Interviewer: The target is a phage protein with this sequence: MQVIKIEYEVTDHKLGGNYHFTEIAANVDAAVAYLEKNFTGLVDVTTDTVDYSDNPPVRVYHHTKERVDEDGDWDYPRETKIELYFEEVIE

The starting binder is this nanobody, numbered sequentially along its chain: QVQLAESGGGLVQPGGSLRLSCSASGGDTNFNTMGWYRQAPGKQRELVASIFIFGRDITNYADSVKGRFTISRDNVEKRVYLEMNNLKPEDTAVYYCNAEDFVDDYWGQGTQVTVSS

Co-folded model of the target and the binder:
């Protein structure tokens, strides 16, 4: 059975840290609908990504959450890289 | 409209403990980050602890509070907690609840924590 593995890399320049985690979706359409619900302003960079591996990502997205501080001045953003992969489920 | 409300602040002796609570009400928001900041007089507001809420909880702490403070949440009631142990005079500040979604940041009004003999 084929599913979609959603891989996240979050770099939060305000809260600190670089975080990796995954989620599973039934198919590409379900993964995209889920991401669009949880992120506004996703940038599809799939065509800008070159991957020669045996299992390249089906989709690659970037997201930047811009922030302002309590005075309305620029504050450190959060950046998220999201990759969708086909994944086989072992029966 | 999202509203955040803090409670649990107060006056405590050094070495004591407090538990702060923050509740979110109003709006239909999918927060992806919740946390606590603090601001002492004459200082900038600083991060104390945060929870990244995306699939699973990932916690982060300021170095000055690691091992003494614990952040946790209750997803059903949309609450976040800060359990503060072994409090020190330098922990004296107004503590603010913060929540974030993809569009906005939300802040509570703050609750005073005073650590003094």
């Amino acid at each position: 059975m084929q599913v979609i593995k959603i891989e996240y890399e979050v770099t939060d320049h305000k809260l600190g840290g670089n975080y990796h985690f995954t989620e599973i979706a039934a198919n590409v359409d379900a993964a995209v609908a889920y991401l669009e619900k949880n992120f506004t302003g996703l940038v599809d960079v799939t065509t800008d990504t070159v991957d020669y591996s045996d299992n390249p990502p089906v989709r690659v997205y970037h997201h930047t959450k811009e922030r302002v501080d309590e005075d309305g001045d620029w504050d450190y953003p959060r950046e998220t890289k999201i990759e969708l992969y086909f994944e086989e489920v072992i029966e | 409209q999202v509203q955040l409300a803090e409670s649990g602040g107060g006056l405590v002796q050094p070495g004591g403990s407090l538990r702060l609570s923050c509740s979110a009400s109003g709006g239909d928001t999918n927060f992806n980050t919740m946390g606590w900041y603090r601001q002492a007089p004459g200082k900038q507001r600083e991060l104390v602890a945060s929870i990244f809420i995306f699939g699973r909880d990932i916690t982060n702490y300021a170095d000055s509070v690691k091992g003494r403070f614990t952040i946790s949440r209750d997803n059903v009631e949309k609450r976040v907690y800060l359990e503060m142990n072994n409090l020190k005079p330098e922990d004296t500040a107004v503590y603010y609840c913060n929540a974030e979604d993809f569009v906005d940041d939300y802040w509570g009004q703050g609750t005073q924590v005073t650590v003094s003999s």

What does the site look like?

Designer: It is mostly strands and loops. The binder's CDR1 hydrogen-bonds to the target's Arg78, CDR2 rests on Tyr19 and Phe21, and CDR3 meets Phe39, Lys65 and Arg67. The framework reaches Lys14, Leu15 and Glu70. All structures and outcomes here are computed, not measured.

Interviewer: Is the Asn32Leu variant predicted to be the better binder?

Designer: No, predicted comparable. In CDR1, Asn32 hydrogen-bonds to the target's Arg78, whereas leucine packs against Arg78 and Phe21. CDR3 gains backbone bonds to Arg78 but loses links to Lys65, so the changes may cancel. The start remains the working design.

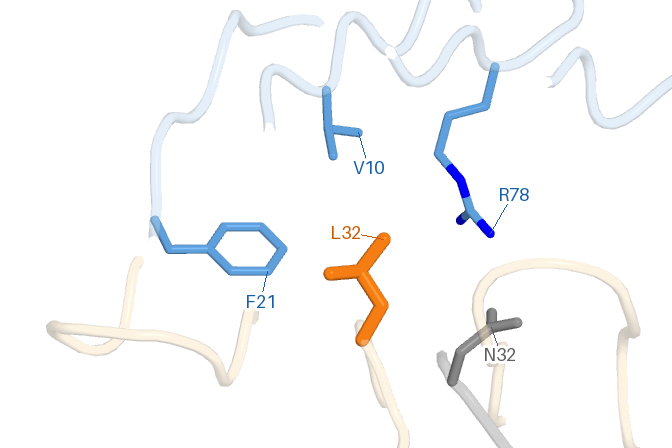
Asn32Leu near the target's Val10, Phe21 and Arg78, with the old side chain gray, the new one orange and target residues blue. Here and below, any dashes link polar atoms that lie close in one sampled model; only those that persist from model to model count as bonds in the text.

Interviewer: What consequence does Gly55Ile + Arg56Thr + Asp105Thr have for binding?

Designer: Essentially none is predicted. In CDR2, Ile55 adds contact with the target's Tyr8, Phe21 and Glu23, and Thr56 grazes Phe21. In CDR3, Thr105 gives up the salt bridge to Lys65, which the binder's Glu100 also loses. Extra packing may offset lost charge pairing. We keep the start.

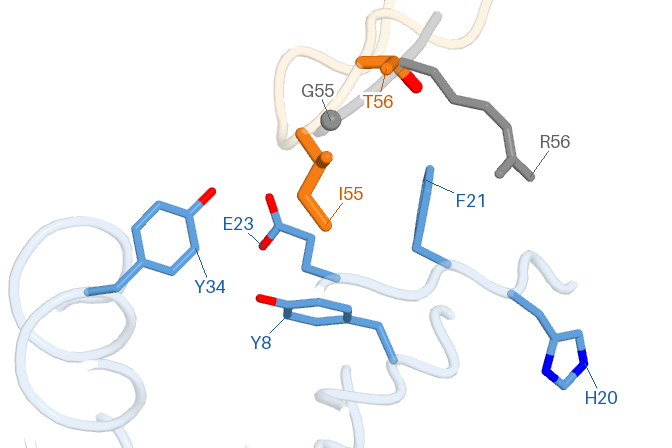
Gly55Ile and Arg56Thr near the target's Tyr8, Phe21 and Glu23.

Interviewer: Would Ile58Leu be worth keeping?

Designer: No, predicted binding declines. Ile58 in CDR2 lies against the target's Tyr19. Leucine is similarly hydrophobic but branches farther from the backbone, so shape may matter. That is tentative, since the variant has no reliable pose.

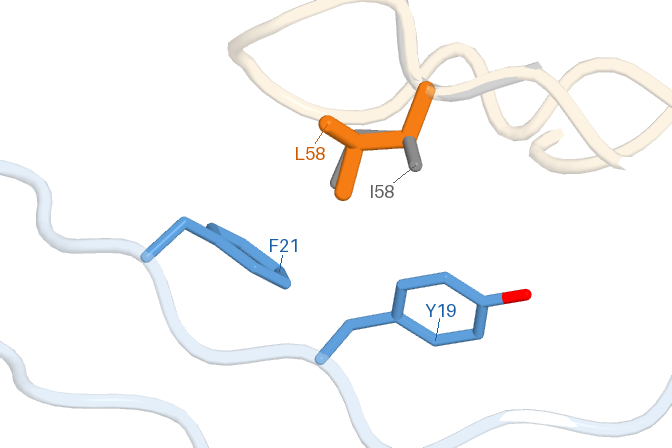
Ile58Leu, overlaid on the earlier pose, beside the target's Tyr19 and Phe21.

Interviewer: Does Phe52Tyr improve complementarity?

Designer: No, predicted binding is about unchanged, so we leave it out. Phe52 in CDR2 only brushes the target's Arg78. The variant's placement is uncertain, so I can't say what the added hydroxyl does.

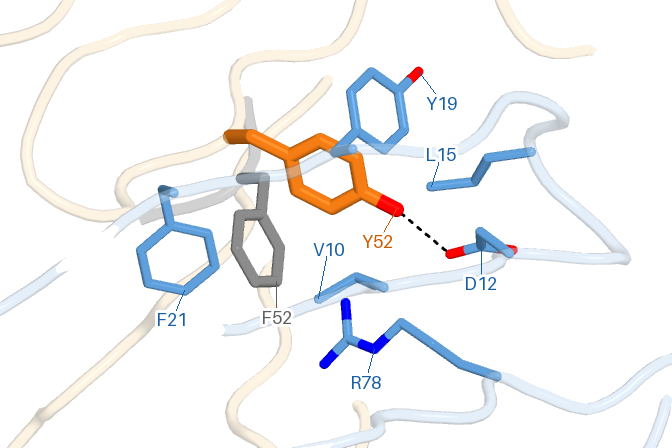
Phe52Tyr near the target's Leu15, Tyr19 and Arg78.

Interviewer: What verdict would you give Arg56Ser?

Designer: Neutral; predicted binding is flat. Neither side chain makes lasting contact with the target from this CDR2 position, which probably explains why size and charge matter so little. Arg56 stays.

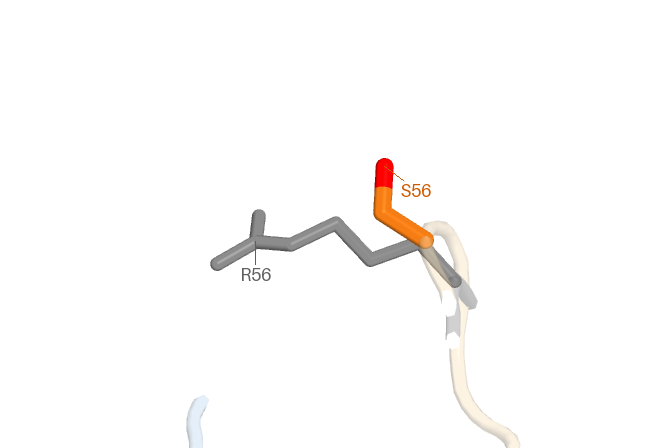
Arg56Ser, with the old binder overlaid on the new pose and no target residue close enough to draw.

Interviewer: What happens if we go with Ser50Asn + Phe54Tyr + Asp104Ser?

Designer: Predicted binding gets weaker, so we keep the start. In CDR2, Ser50 has no stable contact and Phe54 rests on the target's Phe21, while Asp104 in CDR3 skims Lys65. The variant cannot be placed confidently, and no single edit can be blamed.

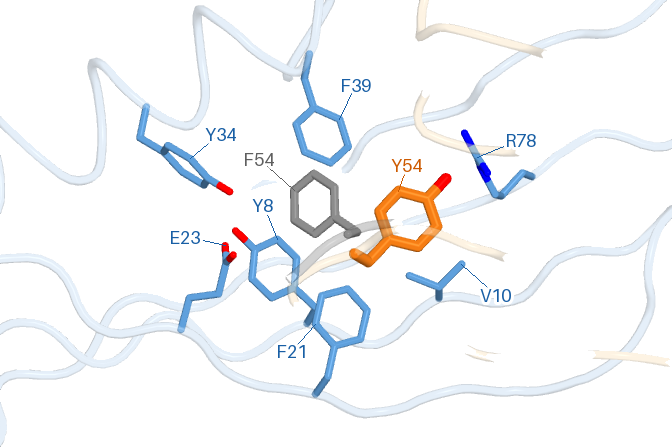
Phe54Tyr, overlaid on the earlier pose, near the target's Phe21, Glu23 and Arg78.

Interviewer: Is Asp105Glu predicted to be the better binder?

Designer: No, predicted comparable. Asp105 forms a salt bridge with the target's Lys65, and the longer glutamate pairs with Lys14 instead. Trading one lysine for another seems to gain nothing, so Asp105 stays.

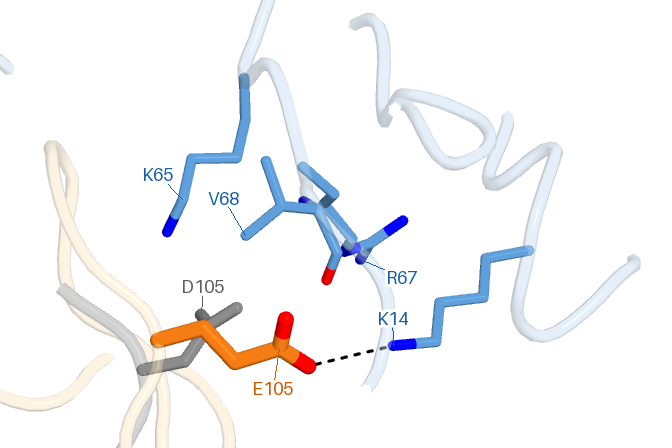
Asp105Glu near the target's Lys14 and Lys65.

Interviewer: What consequence does Thr33Val + Phe54Tyr + Val103Asn have?

Designer: Predicted binding becomes far stronger, and this is now the working design. In CDR1, Thr33's hydrogen bond to the target's Arg78 gives way to hydrophobic contact between Val33 and Leu15. Tyr54 keeps Phe21, adds Val10 and Tyr19, and hydrogen-bonds to Arg78. In CDR3, Val103 hardly reaches Thr40, but Asn103 nestles against Phe39 and Thr40 and bonds to the backbone of Asn38 and Thr40, which valine's side chain cannot do.

Any of these could contribute. Phe54Tyr also appears in the earlier, weaker combination, so it guarantees nothing by itself.

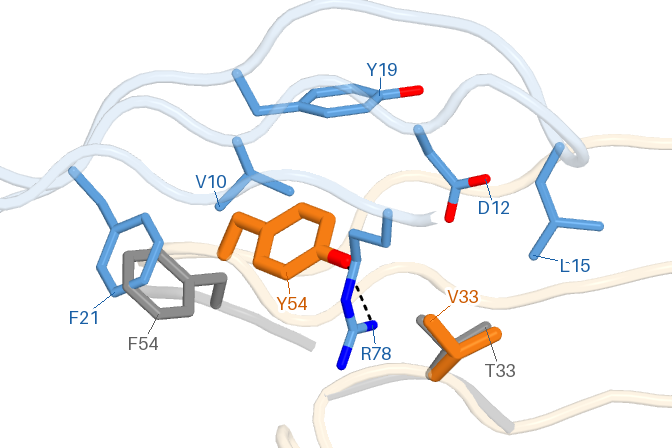
Phe54Tyr and Thr33Val, with the old binder overlaid on the new pose, near the target's Leu15, Phe21 and Arg78.

Interviewer: Would Tyr54Arg be worth keeping?

Designer: Yes, predicted binding improves, and it joins the working design. Arginine gives up the target's Val10, Tyr19 and Arg78, but still lies against Phe21 and forms a salt bridge with Glu23. A long chain with a positive tip seems well suited to a ring next to an acid. The framework also gains hydrogen bonds to Glu70 and Asp71, while CDR3 loses backbone bonds to Lys65, so the effect may not be purely local.

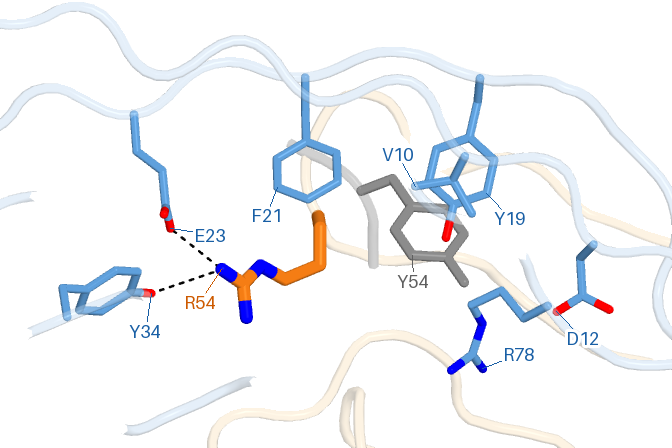
Tyr54Arg near the target's Phe21, Glu23 and Tyr34.

Interviewer: Does Phe52Arg improve complementarity?

Designer: No, predicted binding worsens greatly, so Phe52 stays. In the working design its ring covers the target's Asp12, Leu15 and Tyr19. Arginine keeps only Tyr19 and forms no salt bridge with Asp12, and the binder's Glu100 loses its pairing with Lys65. This largely hydrophobic patch probably suits a ring better than a charge.

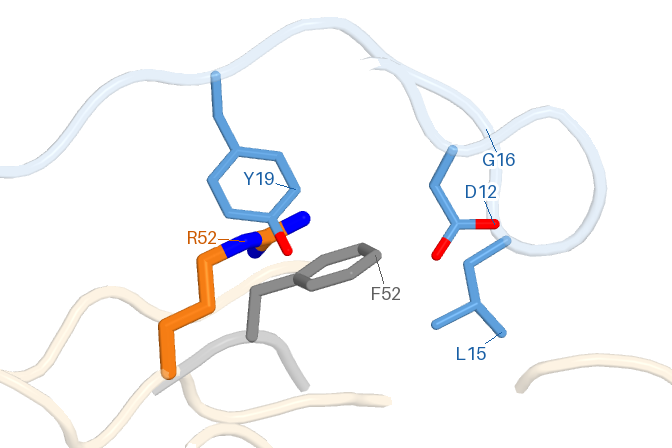
Phe52Arg near the target's Asp12, Leu15 and Tyr19.

Interviewer: What verdict would you give Asn30Tyr + Ile58Tyr + Phe102Leu?

Designer: Strongly unfavourable in the prediction, so none is kept. They replace a CDR1 hydrogen bond to the target's Asn38, the isoleucine on Tyr19, and a CDR3 ring against Phe21 and Phe39. Any of these could matter, but without a dependable pose the cause stays open.

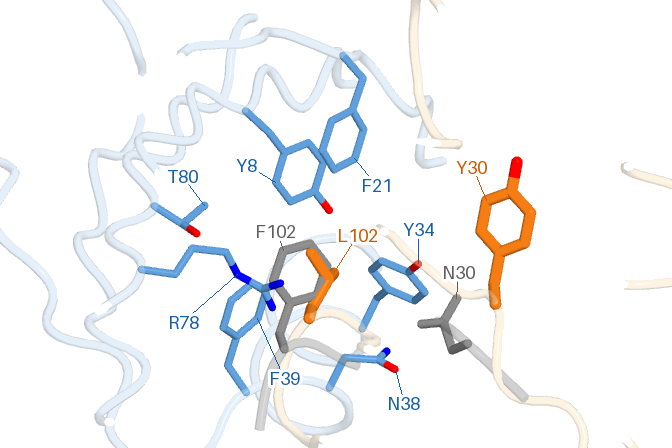
Phe102Leu and Asn30Tyr near the target's Phe21, Asn38 and Phe39.

Interviewer: What happens with Val33Asn + Glu100Ala + Asp104Pro?

Designer: Predicted binding gets much weaker, and we drop them. Val33's contact with the target's Leu15 passes to a polar residue. Alanine cannot make Glu100's salt bridges to Lys65, Arg67 and Arg78, and proline constrains CDR3 where Asp104 only skims Lys65. These are plausible costs, but no trustworthy pose emerges to test them.

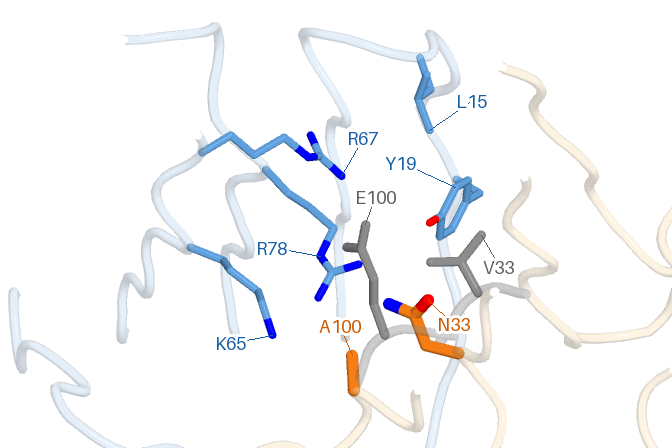
Glu100Ala and Val33Asn near the target's Leu15, Lys65, Arg67 and Arg78.

Interviewer: Is Phe52Met + Ile58Thr + Asp105Tyr predicted to be the better binder?

Designer: No, predicted far worse, so the working design stands. It removes the ring on the target's Leu15 and Tyr19, makes position 58 more polar, and takes away an acid paired with Lys65. The pose is uncertain, and the effects cannot be separated.

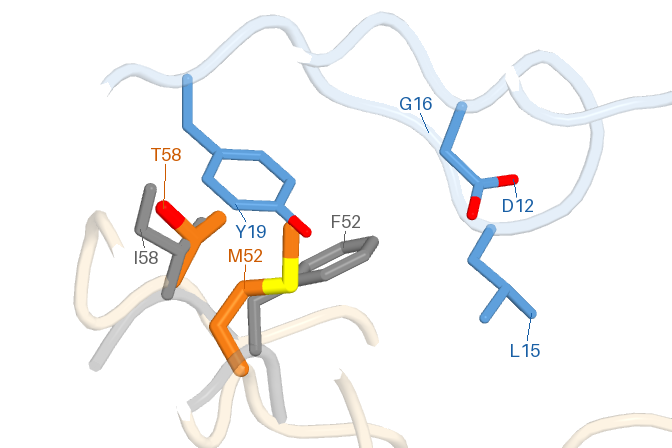
Phe52Met and Ile58Thr, overlaid on the earlier pose, near the target's Leu15 and Tyr19.

Interviewer: What consequence does Glu100Tyr have?

Designer: Predicted binding becomes far weaker, so Glu100 stays. Although it sits near the target's like-charged Asp12, it pairs with Lys65, Arg67 and Arg78. Tyrosine merely leans on Arg78, and the binder takes a different pose. With this edit isolated, I infer that the acid anchors CDR3 in that positive cluster.

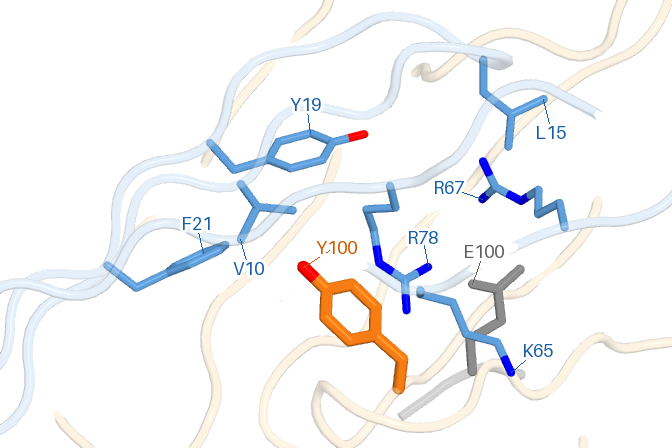
Glu100Tyr near the target's Lys65, Arg67 and Arg78.

Interviewer: Would Phe102Trp be worth keeping?

Designer: Yes, predicted binding improves, and it enters the working design. Tryptophan retains the target's Phe21 and Phe39 and extends to Tyr8, Val10 and Arg78. The larger ring probably fills this aromatic patch more fully, outweighing a lost framework hydrogen bond to Asp71.

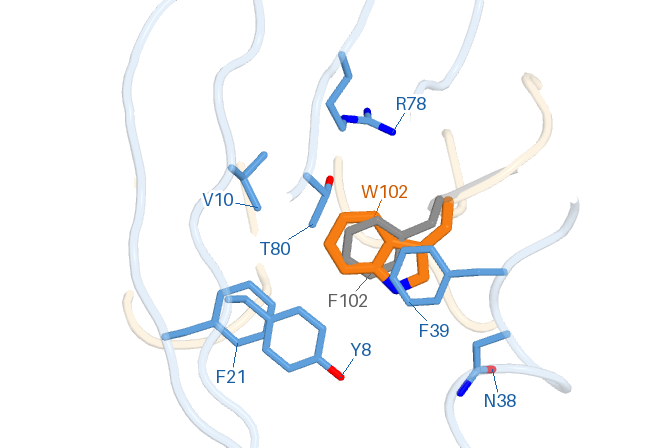
Phe102Trp among the target's Tyr8, Val10, Phe21, Phe39 and Arg78.

Interviewer: Does Ile58Val improve complementarity?

Designer: No, predicted binding is about unchanged, and Ile58 stays. Valine still rests on the target's Tyr19. Like isoleucine, it is nonpolar and branches next to the backbone, which may explain why it is tolerated where leucine, on the starting design, is not.

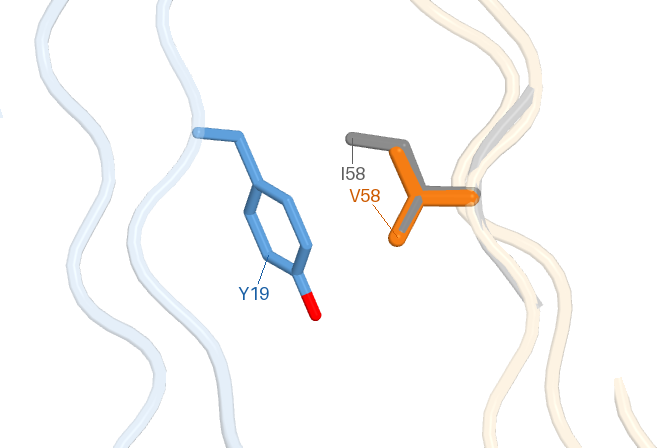
Ile58Val beside the target's Tyr19.

Interviewer: Which design comes out best overall?

Designer: The one carrying Thr33Val + Phe54Arg + Phe102Trp + Val103Asn, predicted to bind far better than the start, with a confidently modelled interface. Its sequence is: QVQLAESGGGLVQPGGSLRLSCSASGGDTNFNVMGWYRQAPGKQRELVASIFIRGRDITNYADSVKGRFTISRDNVEKRVYLEMNNLKPEDTAVYYCNAEDWNDDYWGQGTQVTVSS

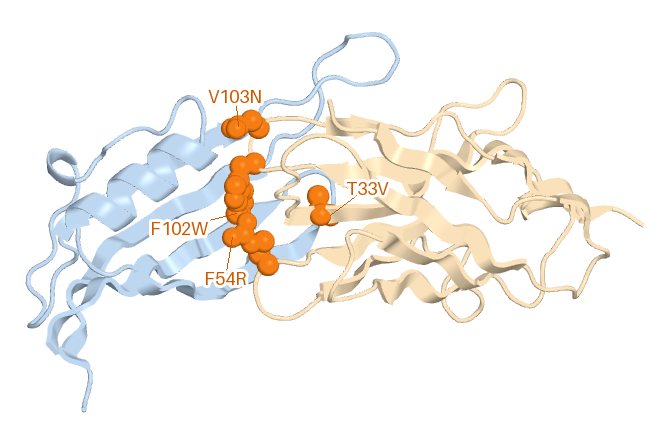
The final complex, with the target pale blue, the binder pale orange and side chains that differ from the start as orange spheres.

Interviewer: So what does this target want from a binder?

Designer: The predictions favour an acid at binder position 100, facing the target's Lys65, Arg67 and Arg78, and a large aromatic at 102, against Tyr8, Val10, Phe21 and Phe39. They also favour phenylalanine at 52, by Tyr19, and arginine at 54, spanning Phe21 and Glu23. Isoleucine or valine suits 58. Valine at 33, on Leu15, and asparagine at 103, bonding to the backbone around Phe39, look useful, though their support comes only from a combined change.

Positions 32, 56 and 105 tolerate some variation in the starting design, with no predicted gain. The predictions argue against removing the charge at 100, putting arginine at 52 or leucine at 58, and replacing several established contacts with very different chemistry at once.